Nanobody mutations against a plant glycosyl transferase family 28 protein

The binder covers exposed strands, a short helix and neighbouring loops, including the acidic N-terminal stretch, of a glycosyl transferase family 28 C-terminal domain-containing protein from land plants (Embryophyta). The sequence shown may be one domain of that protein. All structures and effects on binding here are computed, and none is measured.

Target: MEDGENDGKRLVFVTVGTTSFDALVKAVVSENVKEELHKRGYTHLLIQMGRGIYSPPKCDGADGSLAVDYFTFSSSIADYIRSASLVISHAGSGSIFETLKLGKPLIVVVNEDLMDNHQCELAEELEERKHLYCARPHTLHQTLTKMELESLVRYTPGDGTPVARIIDRFLGFPDD

Starting nanobody: EVQLVESGGGLVQAGGSLRLSCVASGITISSRAMAWYRQPPGNERDWVATIFSSYTMYADSVKGRFTVSRDNAKNTLYLQMNSLEPEDTATYYCWDVSNEIWGQGTLVTVSS

Predicted complex (target, then binder):
């Protein structure tokens, strides 16, 4: 039996882990991104802003607009991912693989300020395999308007997969 | 200064029900995400439920048995716990998600 309390409500969970990524936080609360999320039927936007210092405007959604709230750290990140209808994540391998294991639609946003080729390589490889969409803060709106989430390929744990080999190659070890 | 004060814990038989309350001061709970956690004896704190505006989220172990709600006029968060089992025995904590503030906890003991 589906939980009737949330019937018709769809959560977008945004996470930067414990990092600082104000550019992502600013991008997800920009008017054009919020409009696109709302148009696609999302009703709630919950943001883990990590060590960032930008505090997005909160909204309780009482007028039918997108509800928005944020926090810095929680031990229940995996549970928020499990509840989400869409995850927008920094390029942290832990966040990526937890989301893929749970079968949730995923957009990975690369932090241009880090200048870390490995984050780009992982995200681009997984996007090429259609497991997720990859964006930058300034292209997030374009990604949202063009994406077809139903076309993403589900990551299946334990299938001897190219994804596991990508993880090992990128990280240099077998786990997150 | 933000304070969260839990109450309503106690001893209950398996299969029974309890309602926990968390009275908040220094914040308005209707404008933020609020959560319940629990800490079983000798274990770490586990997430139980979060309410964010009209959206509610539950740990798998409590879905269908527990309901999180709030009374905005009383600035009070609730956890209705039904069909309690001995593994629900824990100290239950209220958590202000955005300010990252804990309450003092209220002990729930479920006997078989």
């Amino acid at each position: 039996m589906e939980d009737g309390e949330n019937d018709g409500k769809r959560l977008v969970f945004v996470t930067v882990g414990t990092t600082s990524f104000d550019a992502l936080v600013k991008a997800v609360v920009s008017e054009n991104v919020k409009e696109e999320l709302h148009k696609r039927g999302y009703t709630h936007l919950l943001i883990q802003m990590g060590r960032g210092i930008y505090s997005p405007p909160k909204c309780d959604g009482a007028d039918g607009s997108l509800a928005v709230d944020y926090f810095t750290f929680s031990s229940s990140i995996a549970d928020y991912i499990r509840s989400a209808s869409l995850v927008i994540s920094h390029a942290g391998s832990g966040s990526i693989f937890e989301t893929l294991k749970l079968g949730k639609p995923l957009i990975v946003v690369v932090n241009e300020d880090l200048m870390d080729n490995h984050q780009c390589e992982l995200a681009e490889e997984l996007e090429e395999r259609k497991h997720l969409y990859c964006a930058r803060p300034h292209t997030l709106h374009q990604t949202l308007t063009k994406m077809e989430l139903e076309s993403l390929v589900r990551y299946t744990p334990g299938d001897g997969t190219p994804v596991a080999r990508i993880i090992d190659r990128f990280l240099g070890f077998p786990d997150d | 200064e933000v304070q969260l004060v839990e109450s309503g814990g106690g001893l209950v038989q398996a299969g029974g029900s309890l309602r926990l309350s968390c009275v908040a001061s220094g914040i308005t709970i209707s404008s933020r995400a609020m959560a319940w956690y629990r800490q079983p004896p000798g274990n770490e704190r586990d997430w139980v439920a979060t309410i964010f505006s009209s959206y509610t989220m539950y740990a798998d172990s409590v879905k269908g048995r527990f309901t999180v709600s709030r009374d905005n006029a009383k600035n009070t968060l609730y956890l209705q716990m039904n069909s309690l089992e001995p593994e629900d025995t824990a100290t239950y904590y209220c958590w202000d998600v955005s300010n990252e503030i804990w309450g003092q906890g209220t002990l729930v003991t479920v006997s078989s």

Numbering runs sequentially along each chain, with no antibody scheme. Mutations are always in the binder, and each trial is built on and compared with the working design, the best one so far.

Trial 1. S30T/S31I/F52Y/E100Q alters all three CDRs. S30 grazes target D60, and S31 target K58 and D69. F52 lies against target H44, L45, L46 and A67 to D69, while E100 hydrogen bonds to target T72 and F73. Relative to the starting design, the mutations greatly weaken the predicted association. No reliable pose emerges. A hydroxyl may fit poorly in the largely nonpolar site around F52, but any of the four changes could be responsible.

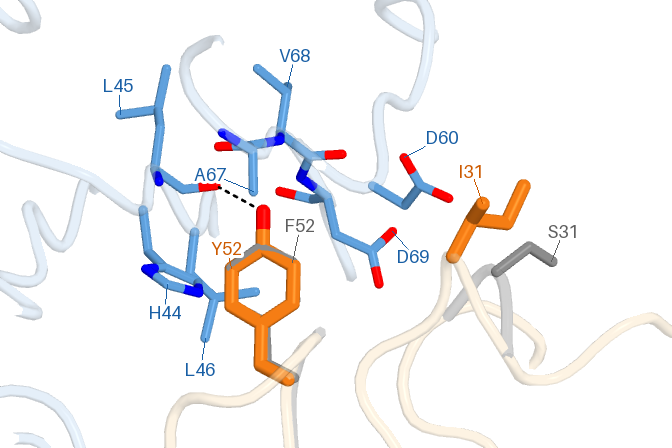
F52Y and S31I near target H44, L46, D60 and D69, with old side chains gray, new ones orange and target residues blue. Only one of the repeated predictions is pictured each time, with dashes for its possible hydrogen bonds; some don't hold up in repeat predictions, and the text doesn't count them.

Trial 2. Y58K replaces a CDR2 tyrosine that hydrogen bonds to target E5. Predicted binding under Y58K is improved. The lysine forms salt bridges with target D3 and E5, so a flexible positive side chain probably suits this acidic stretch better than a neutral hydroxyl. Y58K enters the working design.

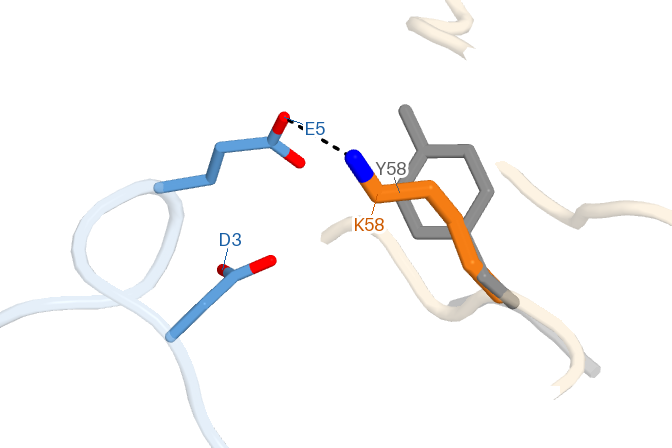
Y58K with target D3 and E5.

Trial 3. F52R changes only the ring lying across target H44 to L46 and A67 to D69. Introducing it sharply decreases predicted affinity, and the binder has no dependable placement. Although target D69 is nearby, the likely cost is putting a charge against the leucine, alanine and valine that the ring covers.

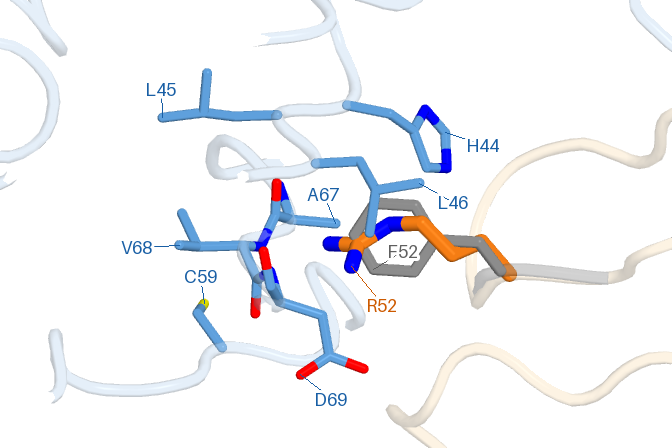
F52R laid onto the earlier design's pose, near target H44, L46, V68 and D69.

Trial 4. Y55T/V97W changes a residue in CDR2 and another in CDR3. Y55 rests on target N6, K9, R10, L11 and H44 and hydrogen bonds to the target S83 backbone; V97 touches target F71. The variant is predicted to bind far less strongly than the working design, and its pose is uncertain. Threonine may leave a gap, tryptophan may crowd target F71, or both.

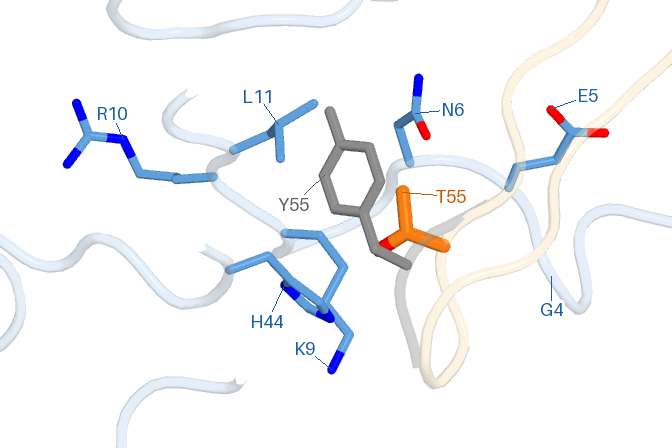
Y55T with target N6, K9, R10, L11 and H44.

Trial 5. Y55R/V97K puts positive charges in place of the tyrosine beside target K9 and R10 and the valine on target F71. The modelled complex forms much less readily, with no trustworthy pose. Arginine could be repelled by its basic neighbours, and lysine could spoil a hydrophobic contact, but the effects cannot be separated.

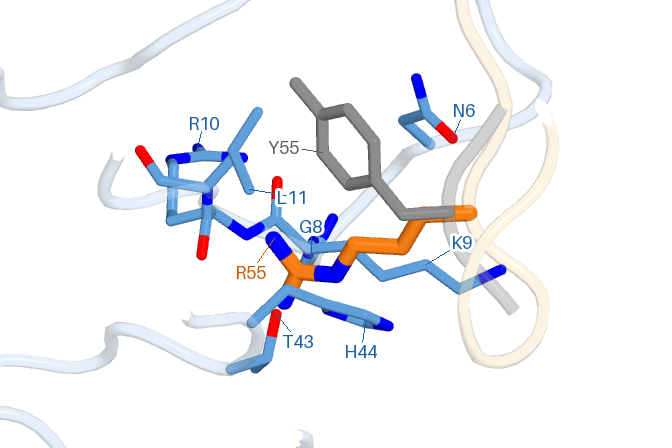
Y55R laid onto the earlier design's pose, near target K9, R10, L11 and H44.

Trial 6. S54F enlarges a CDR2 serine that sits against target K9 and hydrogen bonds to that residue's backbone and to target H44. Relative to the working design, it greatly weakens the predicted association. The binder shifts, and F54 lies on target C59 and D60, with a backbone bond to target H44. Some hydrogen bonds appear elsewhere, but those from binder A33 to target D69 and binder Y37 to target S76 disappear. The original site seems too tight for a ring.

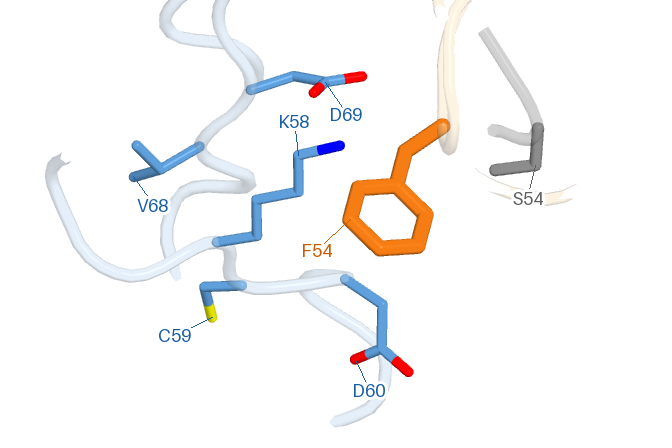
S54F near target K58, C59 and D60, with the old binder laid onto the new pose.

Trial 7. Y55F/T56L removes the hydroxyls that bond to the target S83 backbone and target E5, respectively. Predicted binding under this pair is improved. F55 keeps the tyrosine's packing and adds a backbone bond to target H44. L56 lies along target E5 and retains the backbone bond to target N6, while binder T67 gains a hydrogen bond to target E5. Nonpolar coverage appears to matter more than the hydroxyls, though neither mutation can take the credit alone. Both are carried forward.

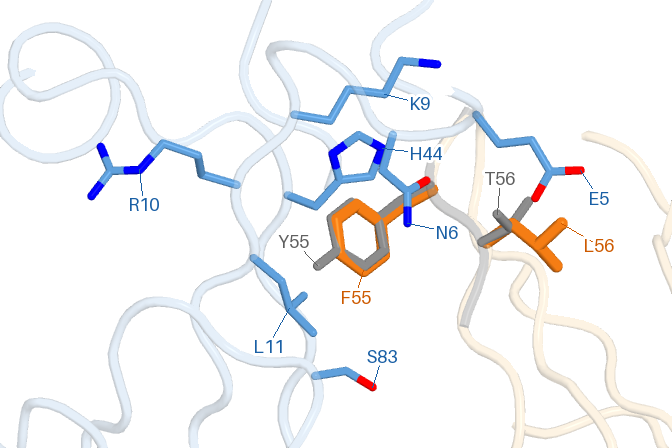
Y55F/T56L with target E5, N6, K9, L11, H44 and S83.

Trial 8. S54T adds a methyl group to the serine between target K9 and H44. Introducing it leaves predicted affinity essentially unchanged. Threonine still touches target K9 and bonds to target H44, although its backbone bond to the former is absent, as is the salt bridge from binder K58 to target D3. A small hydroxyl-bearing residue seems sufficient, and the working design keeps serine.

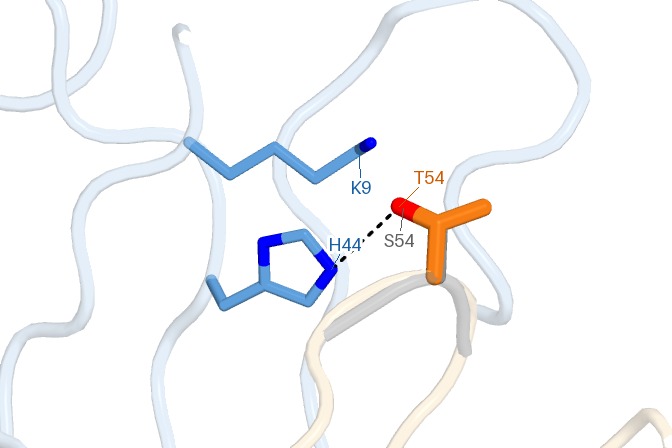
S54T with target K9 and H44.

Trial 9. E100K reverses the charge of a CDR3 residue that hydrogen bonds to the target T72 side chain and the backbone of target T72 and F73. The variant is predicted to bind less strongly than the working design. Lysine only brushes those residues, and binder M57 loses contact with target L11. The probable reason is that lysine cannot accept hydrogen bonds as a carboxylate does.

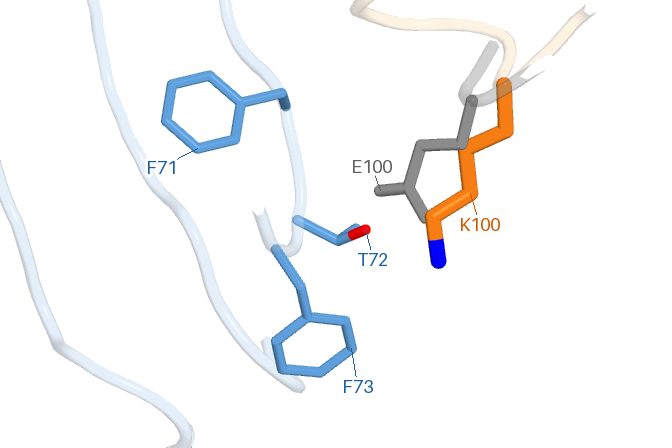
E100K with target F71, T72 and F73.

Trial 10. S54T/E100K combines the last two mutations, at the serine by target K9 and H44 and the glutamate by target T72 and F73. The modelled complex forms less readily. T54 reproduces the serine's contacts, while K100 again makes only glancing contact. Binder W47 gains target Y80, and binder K58 loses target D3. Given the single mutants, E100K is the likely cause.

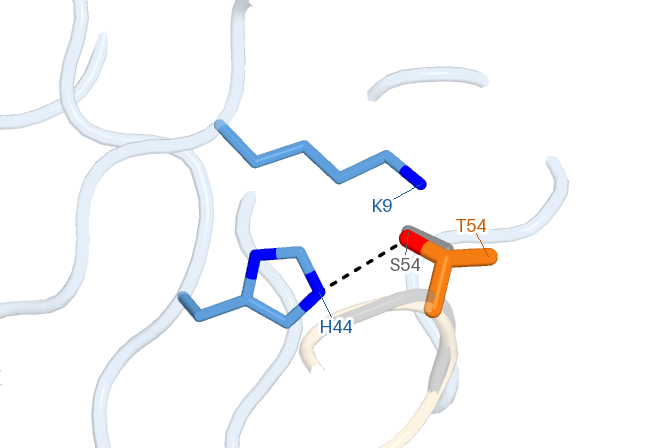
S54T, as modelled in the double mutant, with target K9 and H44.

Trial 11. S98N/E100K changes the CDR3 serine bonded to target K58 and the glutamate bonded to target T72 and F73. Relative to the working design, the pair weakens the predicted association. N98 bonds to target D69 and rests on target Y70, but K100 only skims target T72, and binder F55 loses its backbone bond to target H44. The asparagine's contacts apparently do not make up for the missing glutamate.

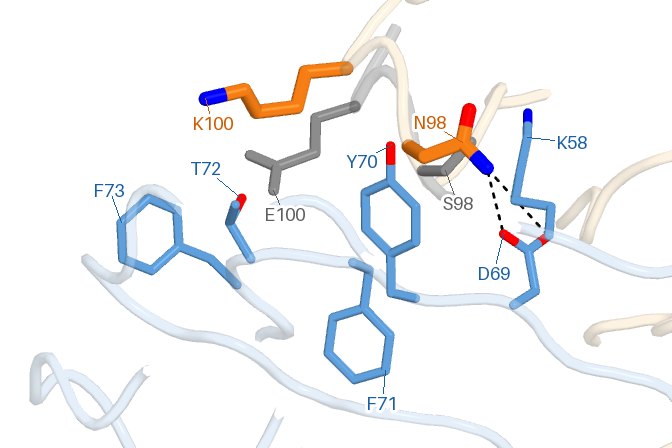
S98N/E100K with target K58, D69, Y70, T72 and F73.

Trial 12. A33I/S54T/S98N/N99D spans the three CDRs. A33 makes a backbone bond to target D69, S54 contacts target K9 and H44, S98 bonds to target K58, and N99 has no lasting partner. Predicted binding under the combination is improved. I33 packs against target L46 and D69, T54 adds a hydrogen bond to target K9, and N98 bonds to target D69 and the target Y70 backbone. D99 remains unengaged. Binder F52 now reaches target L11 and binder G64 bonds to target D3, while a few other contacts lapse. Fuller coverage of the strands is a plausible explanation, though no one mutation is shown to be responsible. All four join the working design.

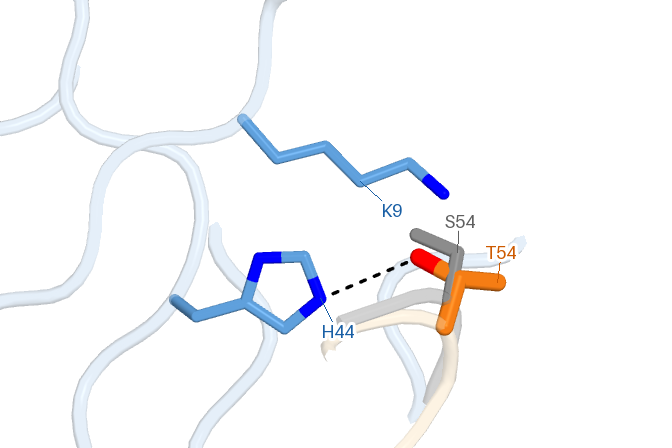
S54T, one of the four mutations, with target K9 and H44.

Trial 13. I33L/F52W/F55W/L56M exchanges hydrophobic residues: I33 on target L46 and D69, F52 across the strands, F55 on target N6, K9 to L11 and H44, and L56 along target E5. Introducing these mutations sharply decreases predicted affinity. L33 loses target L46, W52 loses target L11, W55 loses target N6 and R10, and M56 makes no steady contact. Binder S53 and T54 also give up contacts. Shape, and not just hydrophobicity, appears to matter, with the larger rings possibly displacing CDR2.

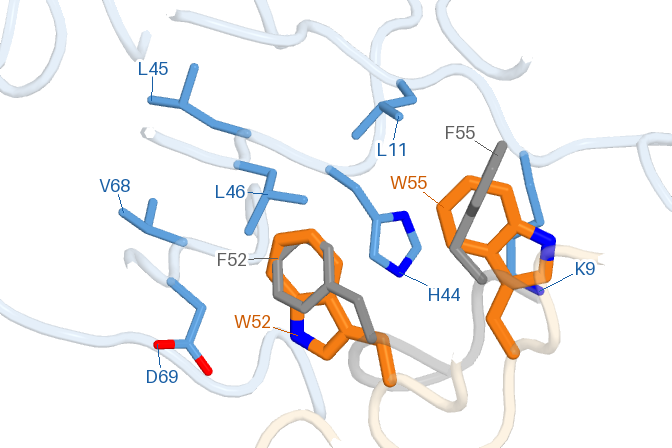
F52W and F55W with target K9, L11, H44, L46 and D69.

Trial 14. T54S restores serine where threonine touches and hydrogen bonds to target K9 and also bonds to target H44. The variant is predicted to bind about as strongly as the working design. Serine keeps everything except the extra hydrogen bond to target K9, which suggests that the gain in trial 12 comes from the other mutations. Threonine stays.

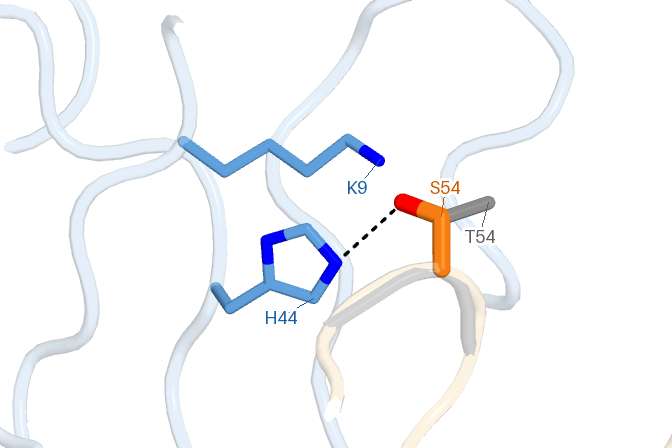
T54S with target K9 and H44.

Trial 15. S53G/F55Q changes the serine bonded to the target D60 backbone and the ring lying on target N6, K9 to L11 and H44. The modelled complex forms much less readily, and no convincing pose is found. Glycine removes a hydroxyl and may loosen the loop, while glutamine lacks a flat nonpolar face; either could account for the loss.

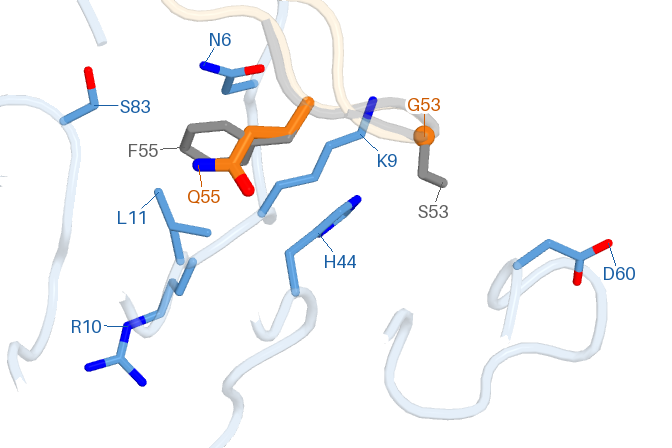
F55Q and S53G laid onto the earlier design's pose, near target K9, L11, H44 and D60.

Trial 16. F52I/M57S shrinks the ring covering the strands and the methionine resting on target Y80 and S83. Relative to the working design, the pair greatly weakens the predicted association. I52 reaches only target L46. S57 bonds to target S83 but leaves target Y80, and binder F55 gains contact with target S83. Lost packing, at one or both positions, is the likely cause.

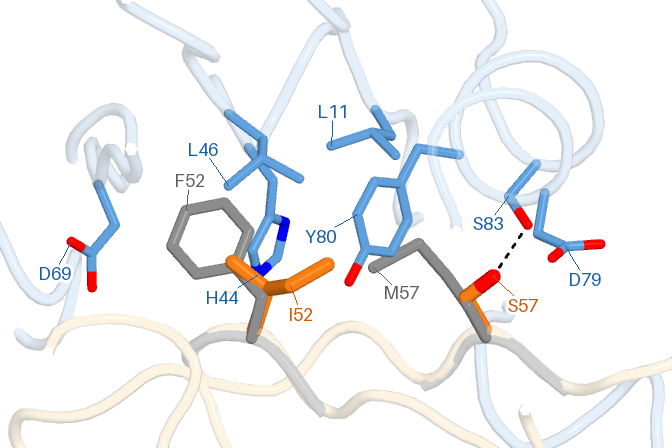
F52I/M57S with target L11, H44, L46, Y80 and S83.

Trial 17. F55H/V97L replaces the ring beside target K9, L11 and H44 and the valine on target F71. Predicted binding under this pair is severely impaired, and the pose is unresolved. Histidine may be too small and polar, or leucine may fit poorly against target F71; the trial cannot tell these apart.

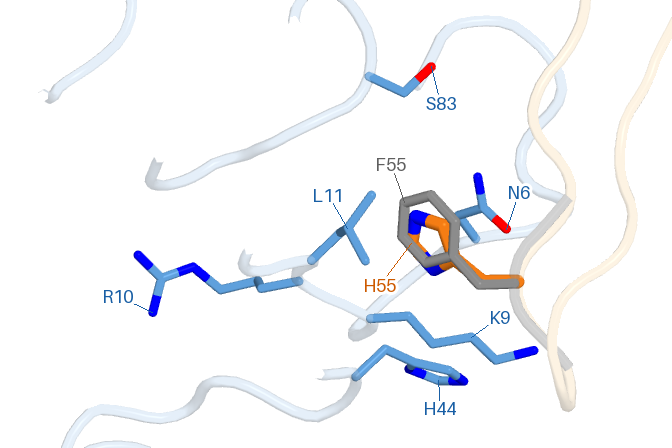
F55H laid onto the earlier design's pose, near target K9, R10, L11 and H44.

The best design overall is that of trial 12, carrying A33I/S54T/Y55F/T56L/Y58K/S98N/N99D. Its predicted binding is far better than the starting design's, and its interface is modelled with confidence.

Final nanobody: EVQLVESGGGLVQAGGSLRLSCVASGITISSRIMAWYRQPPGNERDWVATIFSTFLMKADSVKGRFTVSRDNAKNTLYLQMNSLEPEDTATYYCWDVNDEIWGQGTLVTVSS

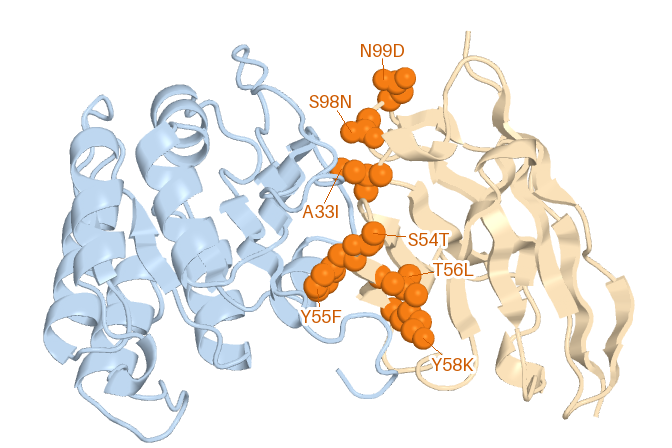
The whole final complex, with the target pale blue, the binder pale orange and side chains that differ from the start as orange spheres.

The predictions favor an interface centred on CDR2, with phenylalanine at binder position 52 covering the target strands around L46 and V68. Every variant replacing it fares far worse, although only arginine is tested alone. They also favor phenylalanine at binder 55, over target K9, L11 and H44, together with leucine at 56; variants with polar, charged or larger residues at 55 all do poorly, always alongside other mutations. Between the rings, binder 54 suits serine or threonine, and a bulky residue is best avoided.

At the edges, the predictions favor lysine at binder 58 for target D3 and E5, and glutamate over lysine at binder 100 for target T72. Binder I33 and N98, flanking target D69, are favored as part of a set with D99. Binder S53, M57 and V97 are worth keeping on weaker evidence, since none is mutated alone. Binder Y37, W47 and T50 cover target S76 to Y80 and remain untested.